Antibody Fv against a PqqD family peptide modification chaperone

The binder covers a mixed surface of its target: a stretch of helix with acidic residues, an exposed arginine, and a proline-containing loop beside a tyrosine. The target is a PqqD family peptide modification chaperone from Intrasporangium, and the binder is an antibody Fv, with a VH and a VL chain. Every structure and every binding effect described here is computed; none has been measured.

Target sequence: MSGYGATTVVRLGPVVDVLTTDQGTVALVERQVGHQVVRVSDLGSVVLELLEAGPATVAQVAARLVEVYGAPPDSDAVEATAKALGDMSRTGLISAEKPGAQRP

Starting binder: VH: QVQLKESGPGLVAPSQSLSITCTVSGFSLTDYSVSWIRQPPGKGLEWLGVIHFFGNPNYNSAFLSRLSISKDNSKSQVFLKMNSLQTDDTAIYYCVRATYPMLVVWGAGTTVTVSS VL: DVLMTQTPLSLPVSLGDQASISCRSSQSLQYSENINYLEWYLQKPGQSPQLLIYKASKRASGVPDRFSGSGSGTDFTLKINRVEAEDLGLYYCFQSLKFPPTFGGGTKLEIK

Co-folded model of the target and the binder:
């Protein structure tokens, strides 16, 4: 379980660069030592594109994904989005912010 | 390496149903969406619908009442069914793997002729 | 639905000419300041379509630099700097911003 709710705010992680081609999307993620190339799914590439403009709530990410892919037929879009964002968080592509916790 | 191959009936009588199978290789249907596009003779491309990697289909509203798209992930197959065919449904039918938002890998297409 | 209008419908050229194809959409295709969801595809005779340009101006992998895309909002152009024989065929613009995605009517690039 990701633990993310509809109002949870997410943002880009320590992503140094994103390369999108017709062959797919890869991101260069900064680690404590060096960098790591991370393969990004189609869903993930839409998320990263949205978050380039700034942080967004899980609900806002879900709305964008529904605009691109349509509503999932057998599940709640916000729940499906929260799960995908949890997966992306584990690779360093995105991170969650708590309400009221600001970063400069 | 990534390939899509359509297999359809060739000739169909008016008012009957069309079934086309798209068999994919080199990728998993759990990772990529597959779209269906057709091209009537001497005319342009028409986007029909899509089945997304998590299994939800979505359809061009012009075909919503008679079009069904489904898949079997374990068999690497995507299915198109279209009811109530008429002669203007004669076309080459393509299945296409998307790499968001691009239509990158196309099948060779299968010709469907609707004629009495 | 977003209507995509291509002009011209037929574009006769000599090899080595510059060719220019216009695509106009009935709604803006701009997602953000620098992102427009417009693509160009080429269908060579007897073949399936192939991607040439995405996000209005980015060349797909393996596409020669004689192809360029430009425009934003509702008006887009594909240019071919020096037409070669392998460039002949049907060109389609395609929008992927608004559901359902829609193609333009096509432009046939052919020899005079």
């Amino acid at each position: 379980m990701s633990g993310y709710g509809a109002t949870t705010v997410v943002r880009l992680g320590p992503v140094v660069d994103v390369l999108t081609t017709d062959q797919g999307t890869v991101a260069l993620v900064e680690r404590q030592v060096g960098h790591q190339v991370v393969r990004v799914s189609d869903l993930g590439s839409v998320v990263l594109e949205l978050l380039e403009a700034g942080p967004a709530t899980v609900a806002q990410v879900a709305a964008r994904l529904v605009e691109v892919y349509g509503a999932p037929p057998d599940s709640d879009a916000v729940e499906a989005t929260a799960k995908a964002l949890g997966d992306m968080s584990r690779t360093g592509l995105i991170s969650a912010e708590k309400p009221g916790a600001q970063r400069p | 390496q990534v390939q899509l191959k359509e297999s359809g009936p060739g000739l169909v009588a008016p008012s009957q149903s069309l079934s086309i199978t798209c068999t994919v290789s080199g990728f998993s249907l759990t990772d990529y969406s597959v779209s269906w596009i057709r091209q009537p003779p001497g005319k342009g491309l028409e986007w029909l619908g899509v089945i997304h990697f998590f299994g939800n289909p979505n359809y061009n509203s012009a075909f919503l009442s008679r079009l069904s798209i489904s898949k079997d992930n374990s068999k690497s197959q995507v299915f198109l069914k279209m009811n109530s065919l008429q002669t203007d449904d004669t076309a080459i039918y393509y299945c296409v793997r998307a790499t968001y938002p691009m239509l990158v890998v196309w099948g060779a297409g299968t010709t469907v002729t609707v004629s009495s | 639905d977003v209507l995509m209008t291509q002009t011209p419908l037929s574009l006769p050229v000599s090899l080595g000419d510059q060719a220019s194809i216009s695509c106009r959409s009935s709604q803006s295709l701009q997602y953000s300041e620098n992102i427009n969801y417009l693509e160009w595809y080429l269908q060579k005779p007897g073949q399936s379509p192939q991607l040439l340009i995405y996000k209005a101006s980015k060349r797909a992998s393996g596409v020669p630099d004689r192809f360029s895309g430009s425009g934003s909002g509702t008006d887009f152009t594909l240019k071919i700097n020096r037409v070669e024989a392998e460039d002949l065929g049907l060109y389609y613009c395609f929008q992927s911003l608004k559901f359902p995605p829609t193609f333009g009517g096509g432009t046939k690039l052919e020899i005079k």

Residues are numbered sequentially along each chain. In the starting model, VH F53, F54 and N56 in CDR-H2 lie over target Y69, L43, P72 and P73. VH Y100 in CDR-H3 reaches target D42, V46, E49, R64 and V68. The VL side covers target E49 and R64, with K55 forming a salt bridge to E49. Each trial changes the parent sequence, meaning the best design so far by prediction.

Trial 1 is VL Y31->R. Y31 sits in CDR-L1 and rests against target E49 and R64. With this edit, the binder is predicted to grip the target about the same, so the parent sequence stays. R31 still lies against target R64 but leaves E49, and VH Y100 loses its hydrogen bond to E49. Two positive charges side by side probably offer little to gain.

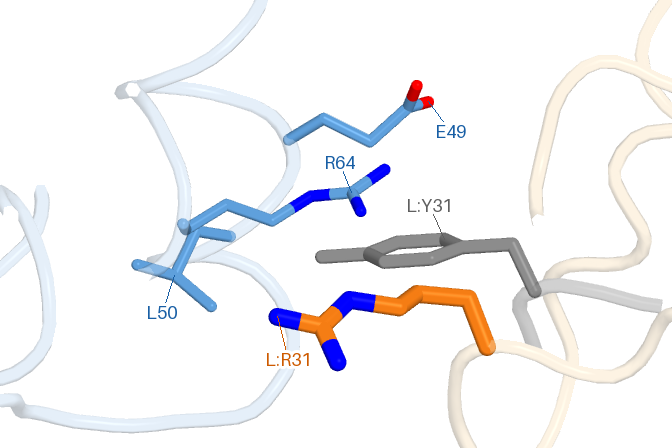
VL Y31->R beside target E49, L50 and R64, with the old side chain in gray, the new one in orange and the target's residues in blue. Each close-up shows one of several predicted models, with close polar atoms joined by dashes; the description keeps to bonds found in a majority of the models.

Trial 2 is VH F54->N. F54, in CDR-H2, sits against target P72. I'd call this edit a predicted winner for binding the target, and it is carried forward. N54 contacts target P73 instead, and VH V105 gains a contact with target D22, while the Y100 bond to E49 is lost. A smaller, polar side chain may simply suit this exposed loop better than a greasy ring.

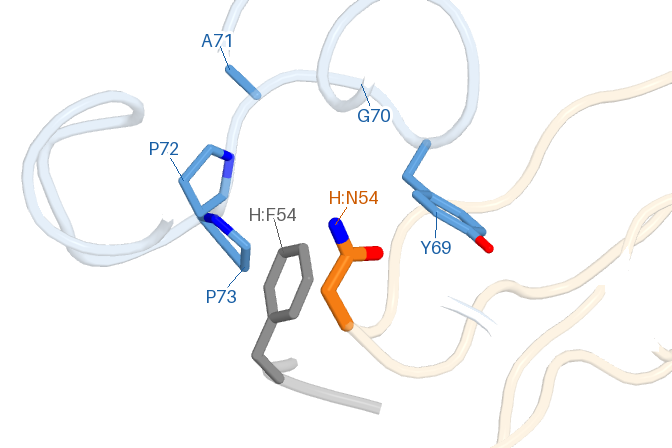
VH F54->N beside target Y69, G70, A71, P72 and P73.

Trial 3 is VH N54->G, at the same position, where N54 now touches target P73. Computed against the parent sequence, the outcome is strongly negative for binding, and the edit is dropped. The model gives no reliable placement of the variant, so there are no new contacts to read. Glycine has no side chain to offer P73 and makes the loop more flexible, which may contribute.

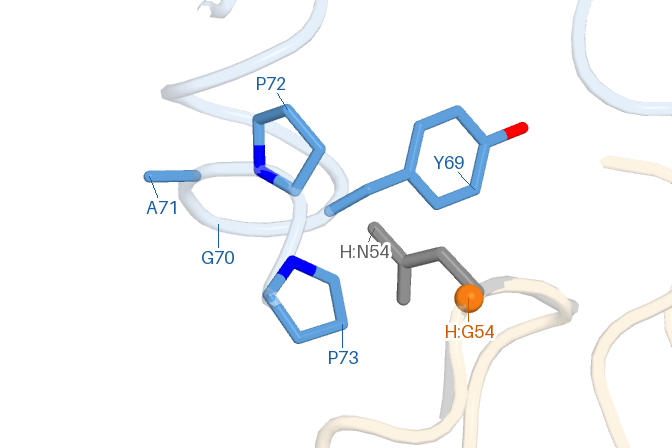
VH N54->G, laid onto the earlier design's pose, near target Y69, G70, A71, P72 and P73.

Trial 4 joins two CDR-H2 edits, VH F53->I and VH N56->Y. F53 lies on target L43 and Y69; the N56 side chain hydrogen-bonds to the backbone of Y69 and A71. The binder carrying both is predicted to underperform the parent sequence, which stays. The binder shifts on the target, leaving I53 only near S41 and Y56 only near S75. VH N58 now bonds to the Y69 backbone, VH T99 meets G24, and VL K98 forms a salt bridge with E67, but VH V2 and V105 lose their contacts with Q23 and D22. The new contacts may not repay the old ones, and the pair doesn't show which edit matters more.

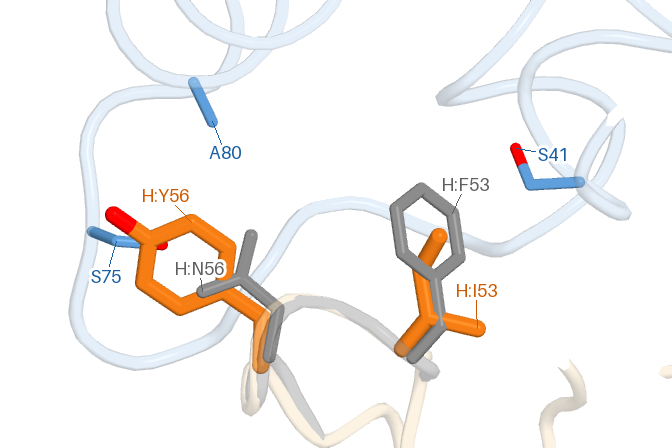
VH F53->I and VH N56->Y, with the old binder laid onto the new pose, near target S41, S75 and A80.

Trial 5 is VL E33->F, in CDR-L1. E33 has no steady contact with the target. Binding-wise, the variant is predicted to be unchanged, and the parent sequence stays. F33 finds no steady contact either, which fits the flat result.

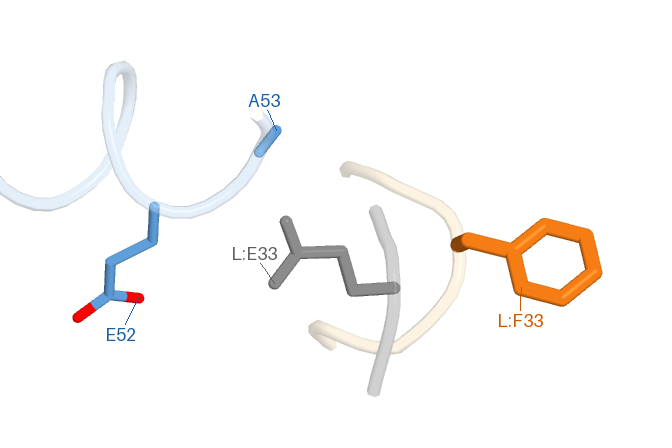
VL E33->F, with target E52 and A53 drawn.

Trial 6 is VH F53->V, on its own. F53 still lies on target L43 and Y69. With this edit, the binder is predicted to grip the target worse, and F53 is kept. V53 makes no steady contact and the pose shifts. VH N58 picks up side-chain bonds to the backbone of Y69 and A71, just as N56 loses its own, and VH P57 meets P73 while V2 leaves Q23. Valine is smaller and has no aromatic ring, so it probably can't fill the place of phenylalanine.

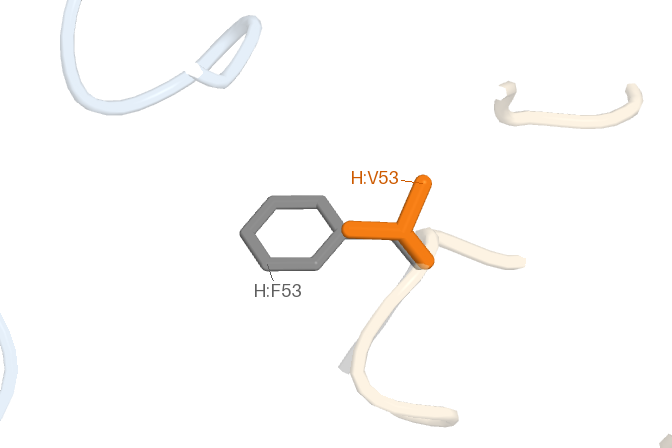
VH F53->V, with the old binder laid onto the new pose and no target residue close enough to be drawn.

Trial 7 pairs VH H52->Y with VH N56->I. The H52 side chain bonds to the backbone of target V68 and rests on Y69; N56 bonds to the backbone of Y69 and A71. I'd call the pair a clear predicted loser for binding the target, and neither edit is kept. Y52 stays on Y69 and bonds to its backbone, but I56 only comes near P73. The pose shifts: F53 leaves Y69, and V2 and V105 lose their contacts, while VH N58 bonds to the Y69 backbone, VH Y100 rests on D42 and VL F99 pairs with E67 through the backbone. Isoleucine's side chain can't hydrogen-bond, a likely part of the loss, though the two edits aren't separated.

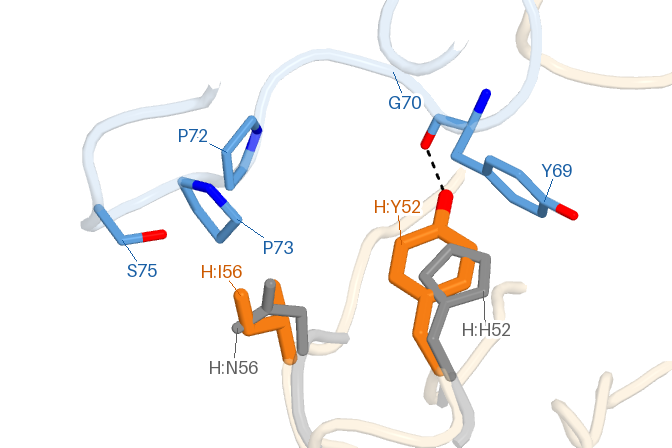
VH H52->Y and VH N56->I, with the old binder laid onto the new pose, near target Y69, G70, P72, P73 and S75.

Trial 8 is VH N56->H, alone. N56 again holds the backbone of target Y69 and A71. Computed against the parent sequence, the outcome is negative for binding, and N56 stays. H56 loses both bonds and only comes near S75, and V2 and V105 lose their contacts with Q23 and D22. Histidine can hydrogen-bond too, so its bulkier ring is the likelier problem.

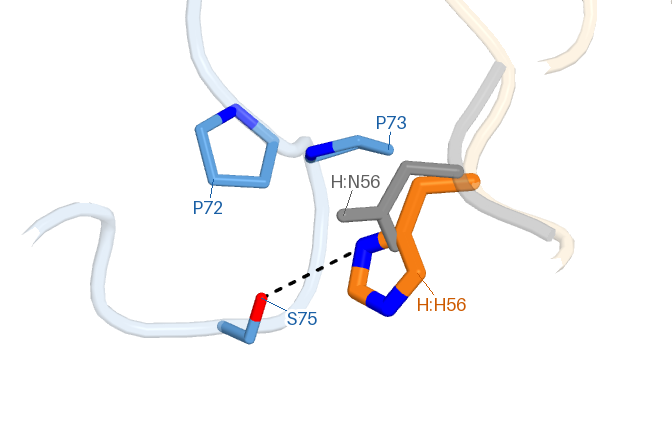
VH N56->H, with the old binder laid onto the new pose, near target P72, P73 and S75.

Trial 9 pairs two CDR-L1 edits, VL Y31->M and VL Y37->H. Y31 rests on target R64, and Y37 hydrogen-bonds to E49. The binder carrying both is predicted to outperform the parent sequence by a wide margin, and both edits are carried forward. M31 stays on R64, and H37 keeps the bond to E49 while also lying against it. These contacts are too similar to explain so large a gain, and the pair doesn't show which edit earns it.

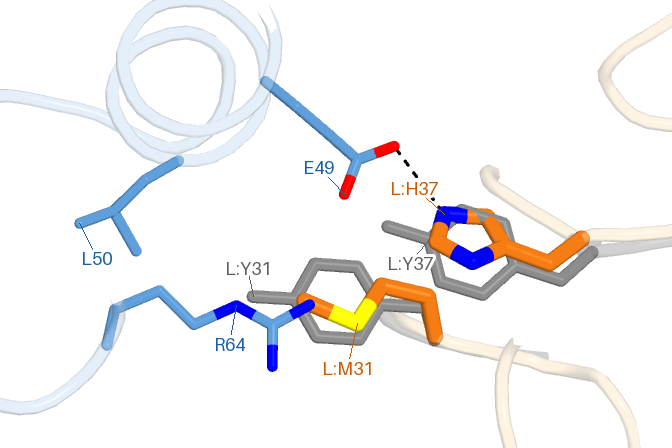
VL Y31->M and VL Y37->H beside target E49, L50 and R64.

Trial 10 pairs VH F53->P with VH Y100->I. F53 covers target L43 and Y69. Y100 bonds through its backbone to D42 and S45, lies on V46 and V68, and hydrogen-bonds to R64. Binding-wise, the variant is predicted to be severely impaired, and neither edit is kept. P53 has no steady contact. I100 keeps the D42 bond and the contacts with V46 and V68, and adds Y69, but loses S45 and R64. The pose shifts, costing N54 and N56 their contacts; VH N58 bonds to the Y69 backbone, and VL L97 and F99 make backbone bonds to R64 and E67. Isoleucine can't replace tyrosine's polar bond to R64, but the pair leaves the blame shared.

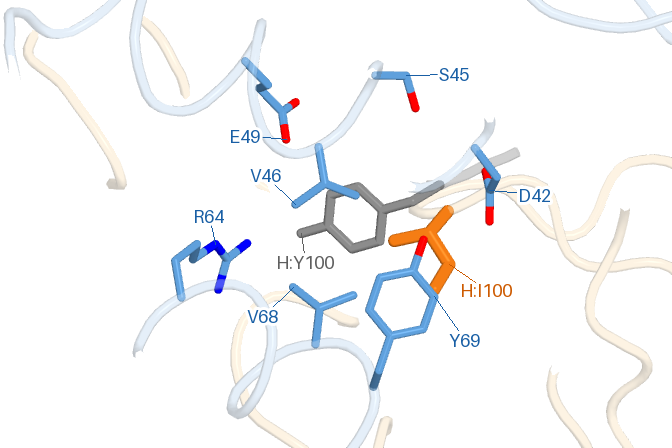
VH Y100->I beside target D42, S45, V46, E49, R64, V68 and Y69.

Trial 11 is VH N54->M. N54 touches target P73. With this edit, the binder is predicted to grip the target much worse, and N54 stays. M54 moves onto Y69, and VL M31 gains a contact with L50. The contacts alone don't explain the drop; a greasy side chain may be a poor fit for this exposed loop.

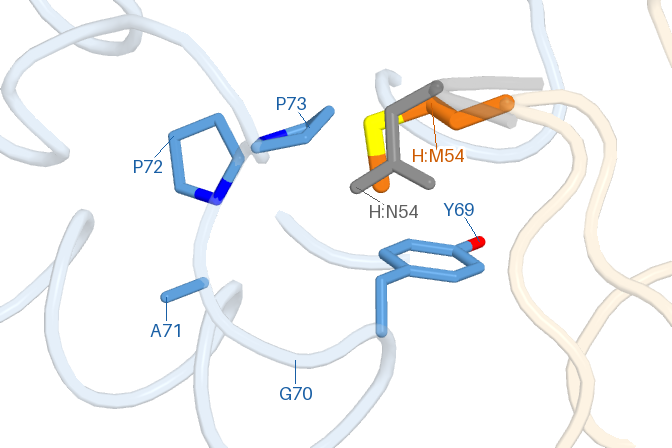
VH N54->M beside target Y69, G70, A71, P72 and P73.

Trial 12 is VL S61->Y, in CDR-L2. S61 pairs with target T20 backbone to backbone and touches T21. I'd call this edit a predicted winner for binding the target, and it is carried forward. Y61 keeps the backbone pairing and the T21 contact, and adds L19. The larger aromatic side chain probably covers more of the strand.

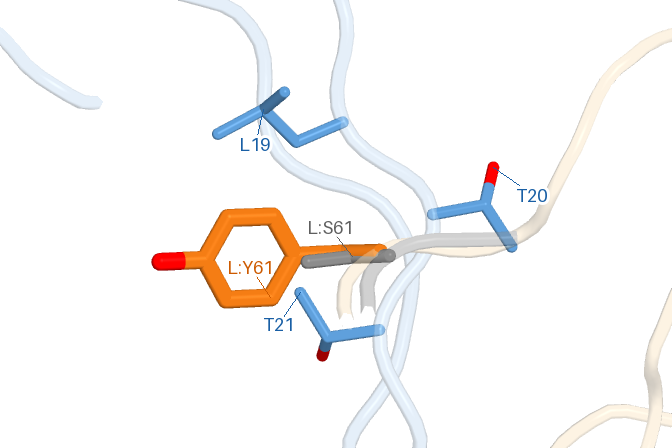
VL S61->Y beside target L19, T20 and T21.

Trial 13 is VL A60->S, next door. A60 only just comes near target T20. Computed against the parent sequence, the outcome is flat for binding, so A60 stays. The S60 side chain gains a hydrogen bond to the T20 backbone, yet this brings no predicted benefit, perhaps because serine gives up bonds to water to make it.

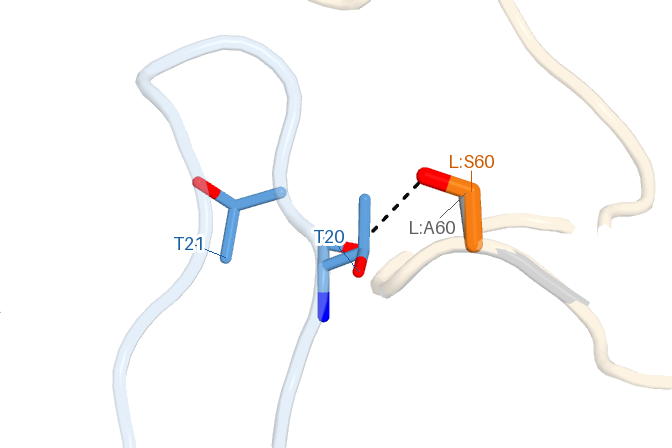
VL A60->S beside target T20 and T21.

Trial 14 is VL Y61->D. Y61 lies on target L19 and T21 and pairs with the T20 backbone. The binder carrying this edit is predicted to underperform the parent sequence, and Y61 stays. D61 keeps T21 but loses L19 and the backbone pairing. On VH, H52, R97 and T99 gain contacts with V68, D22 and T20, while V2, D31 and Y32 lose hydrogen bonds to Q23, D42 and V40. A small, charged side chain is probably a poor cover for a leucine.

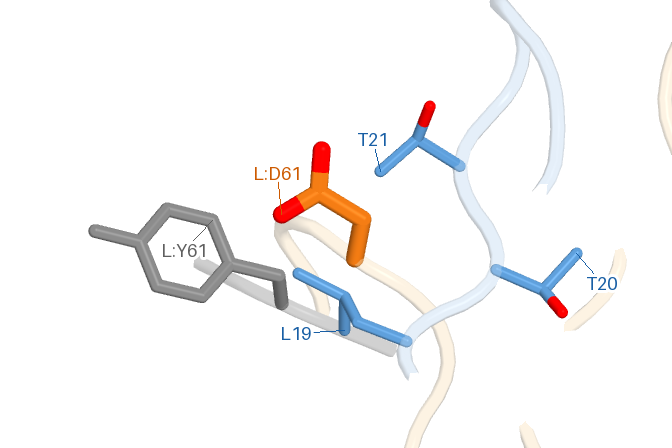
VL Y61->D beside target L19, T20 and T21.

Trial 15 pairs VH N54->G with VH Y100->I. N54 touches target P73; Y100 holds D42, S45 and R64 and lies on V46 and V68. Binding-wise, the variant is predicted to be severely impaired, and neither edit is kept. The model can't place it reliably, so no contacts explain the loss. Glycine at 54 did as badly alone in an earlier parent sequence, so this pair says little about Y100.

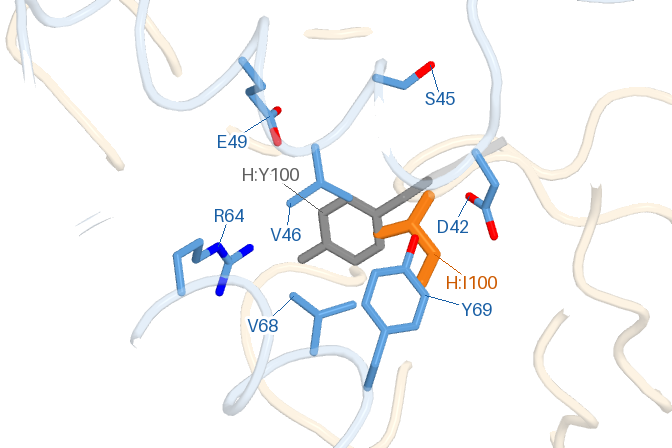
VH Y100->I beside target D42, S45, V46, E49, R64, V68 and Y69.

The best design overall is the parent sequence left by trial 12, carrying VH F54->N, VL Y31->M, VL Y37->H and VL S61->Y. It is predicted to bind far better than the starting binder.

Final binder: VH: QVQLKESGPGLVAPSQSLSITCTVSGFSLTDYSVSWIRQPPGKGLEWLGVIHFNGNPNYNSAFLSRLSISKDNSKSQVFLKMNSLQTDDTAIYYCVRATYPMLVVWGAGTTVTVSS VL: DVLMTQTPLSLPVSLGDQASISCRSSQSLQMSENINHLEWYLQKPGQSPQLLIYKASKRAYGVPDRFSGSGSGTDFTLKINRVEAEDLGLYYCFQSLKFPPTFGGGTKLEIK

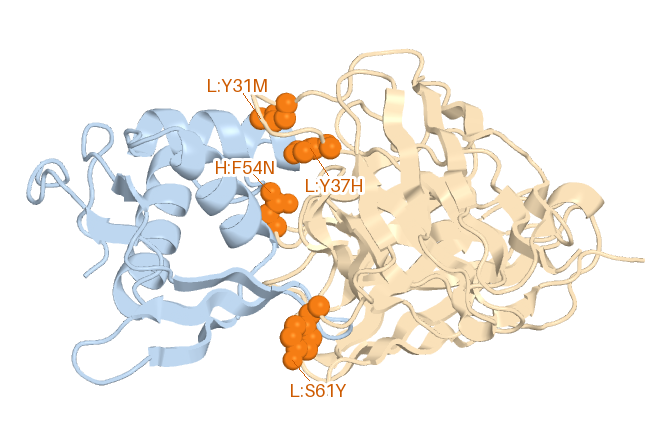
The whole final complex, with the target in pale blue, the binder in pale orange and the side chains that differ from the start as orange spheres.

What this target wants, as far as the predictions go, is a well-fitted CDR-H2. They favor phenylalanine at VH 53, over target L43 and Y69; valine alone is worse, and isoleucine and proline fail in pairs. They favor asparagine at VH 56, whose side chain holds the backbone of Y69 and A71; histidine alone loses those bonds, and tyrosine and isoleucine fare no better in pairs. VH 54 wants a small polar side chain near P73: phenylalanine, methionine and glycine all do worse than asparagine.

On VL, a large aromatic at 61 is favored over serine or aspartate for covering L19 and T21. Methionine at 31 with histidine at 37 is strongly favored near R64 and E49, but only as a pair. Keeping VH Y100 looks sensible for its bond to R64, though isoleucine there was only tried alongside other edits, and VH 52 is similarly unresolved. VL 33 and 60 look tolerant, so they are poor places to seek large gains. The main things to avoid are greasy or missing side chains at VH 54, the loss of the ring at VH 53, and a negative charge at VL 61.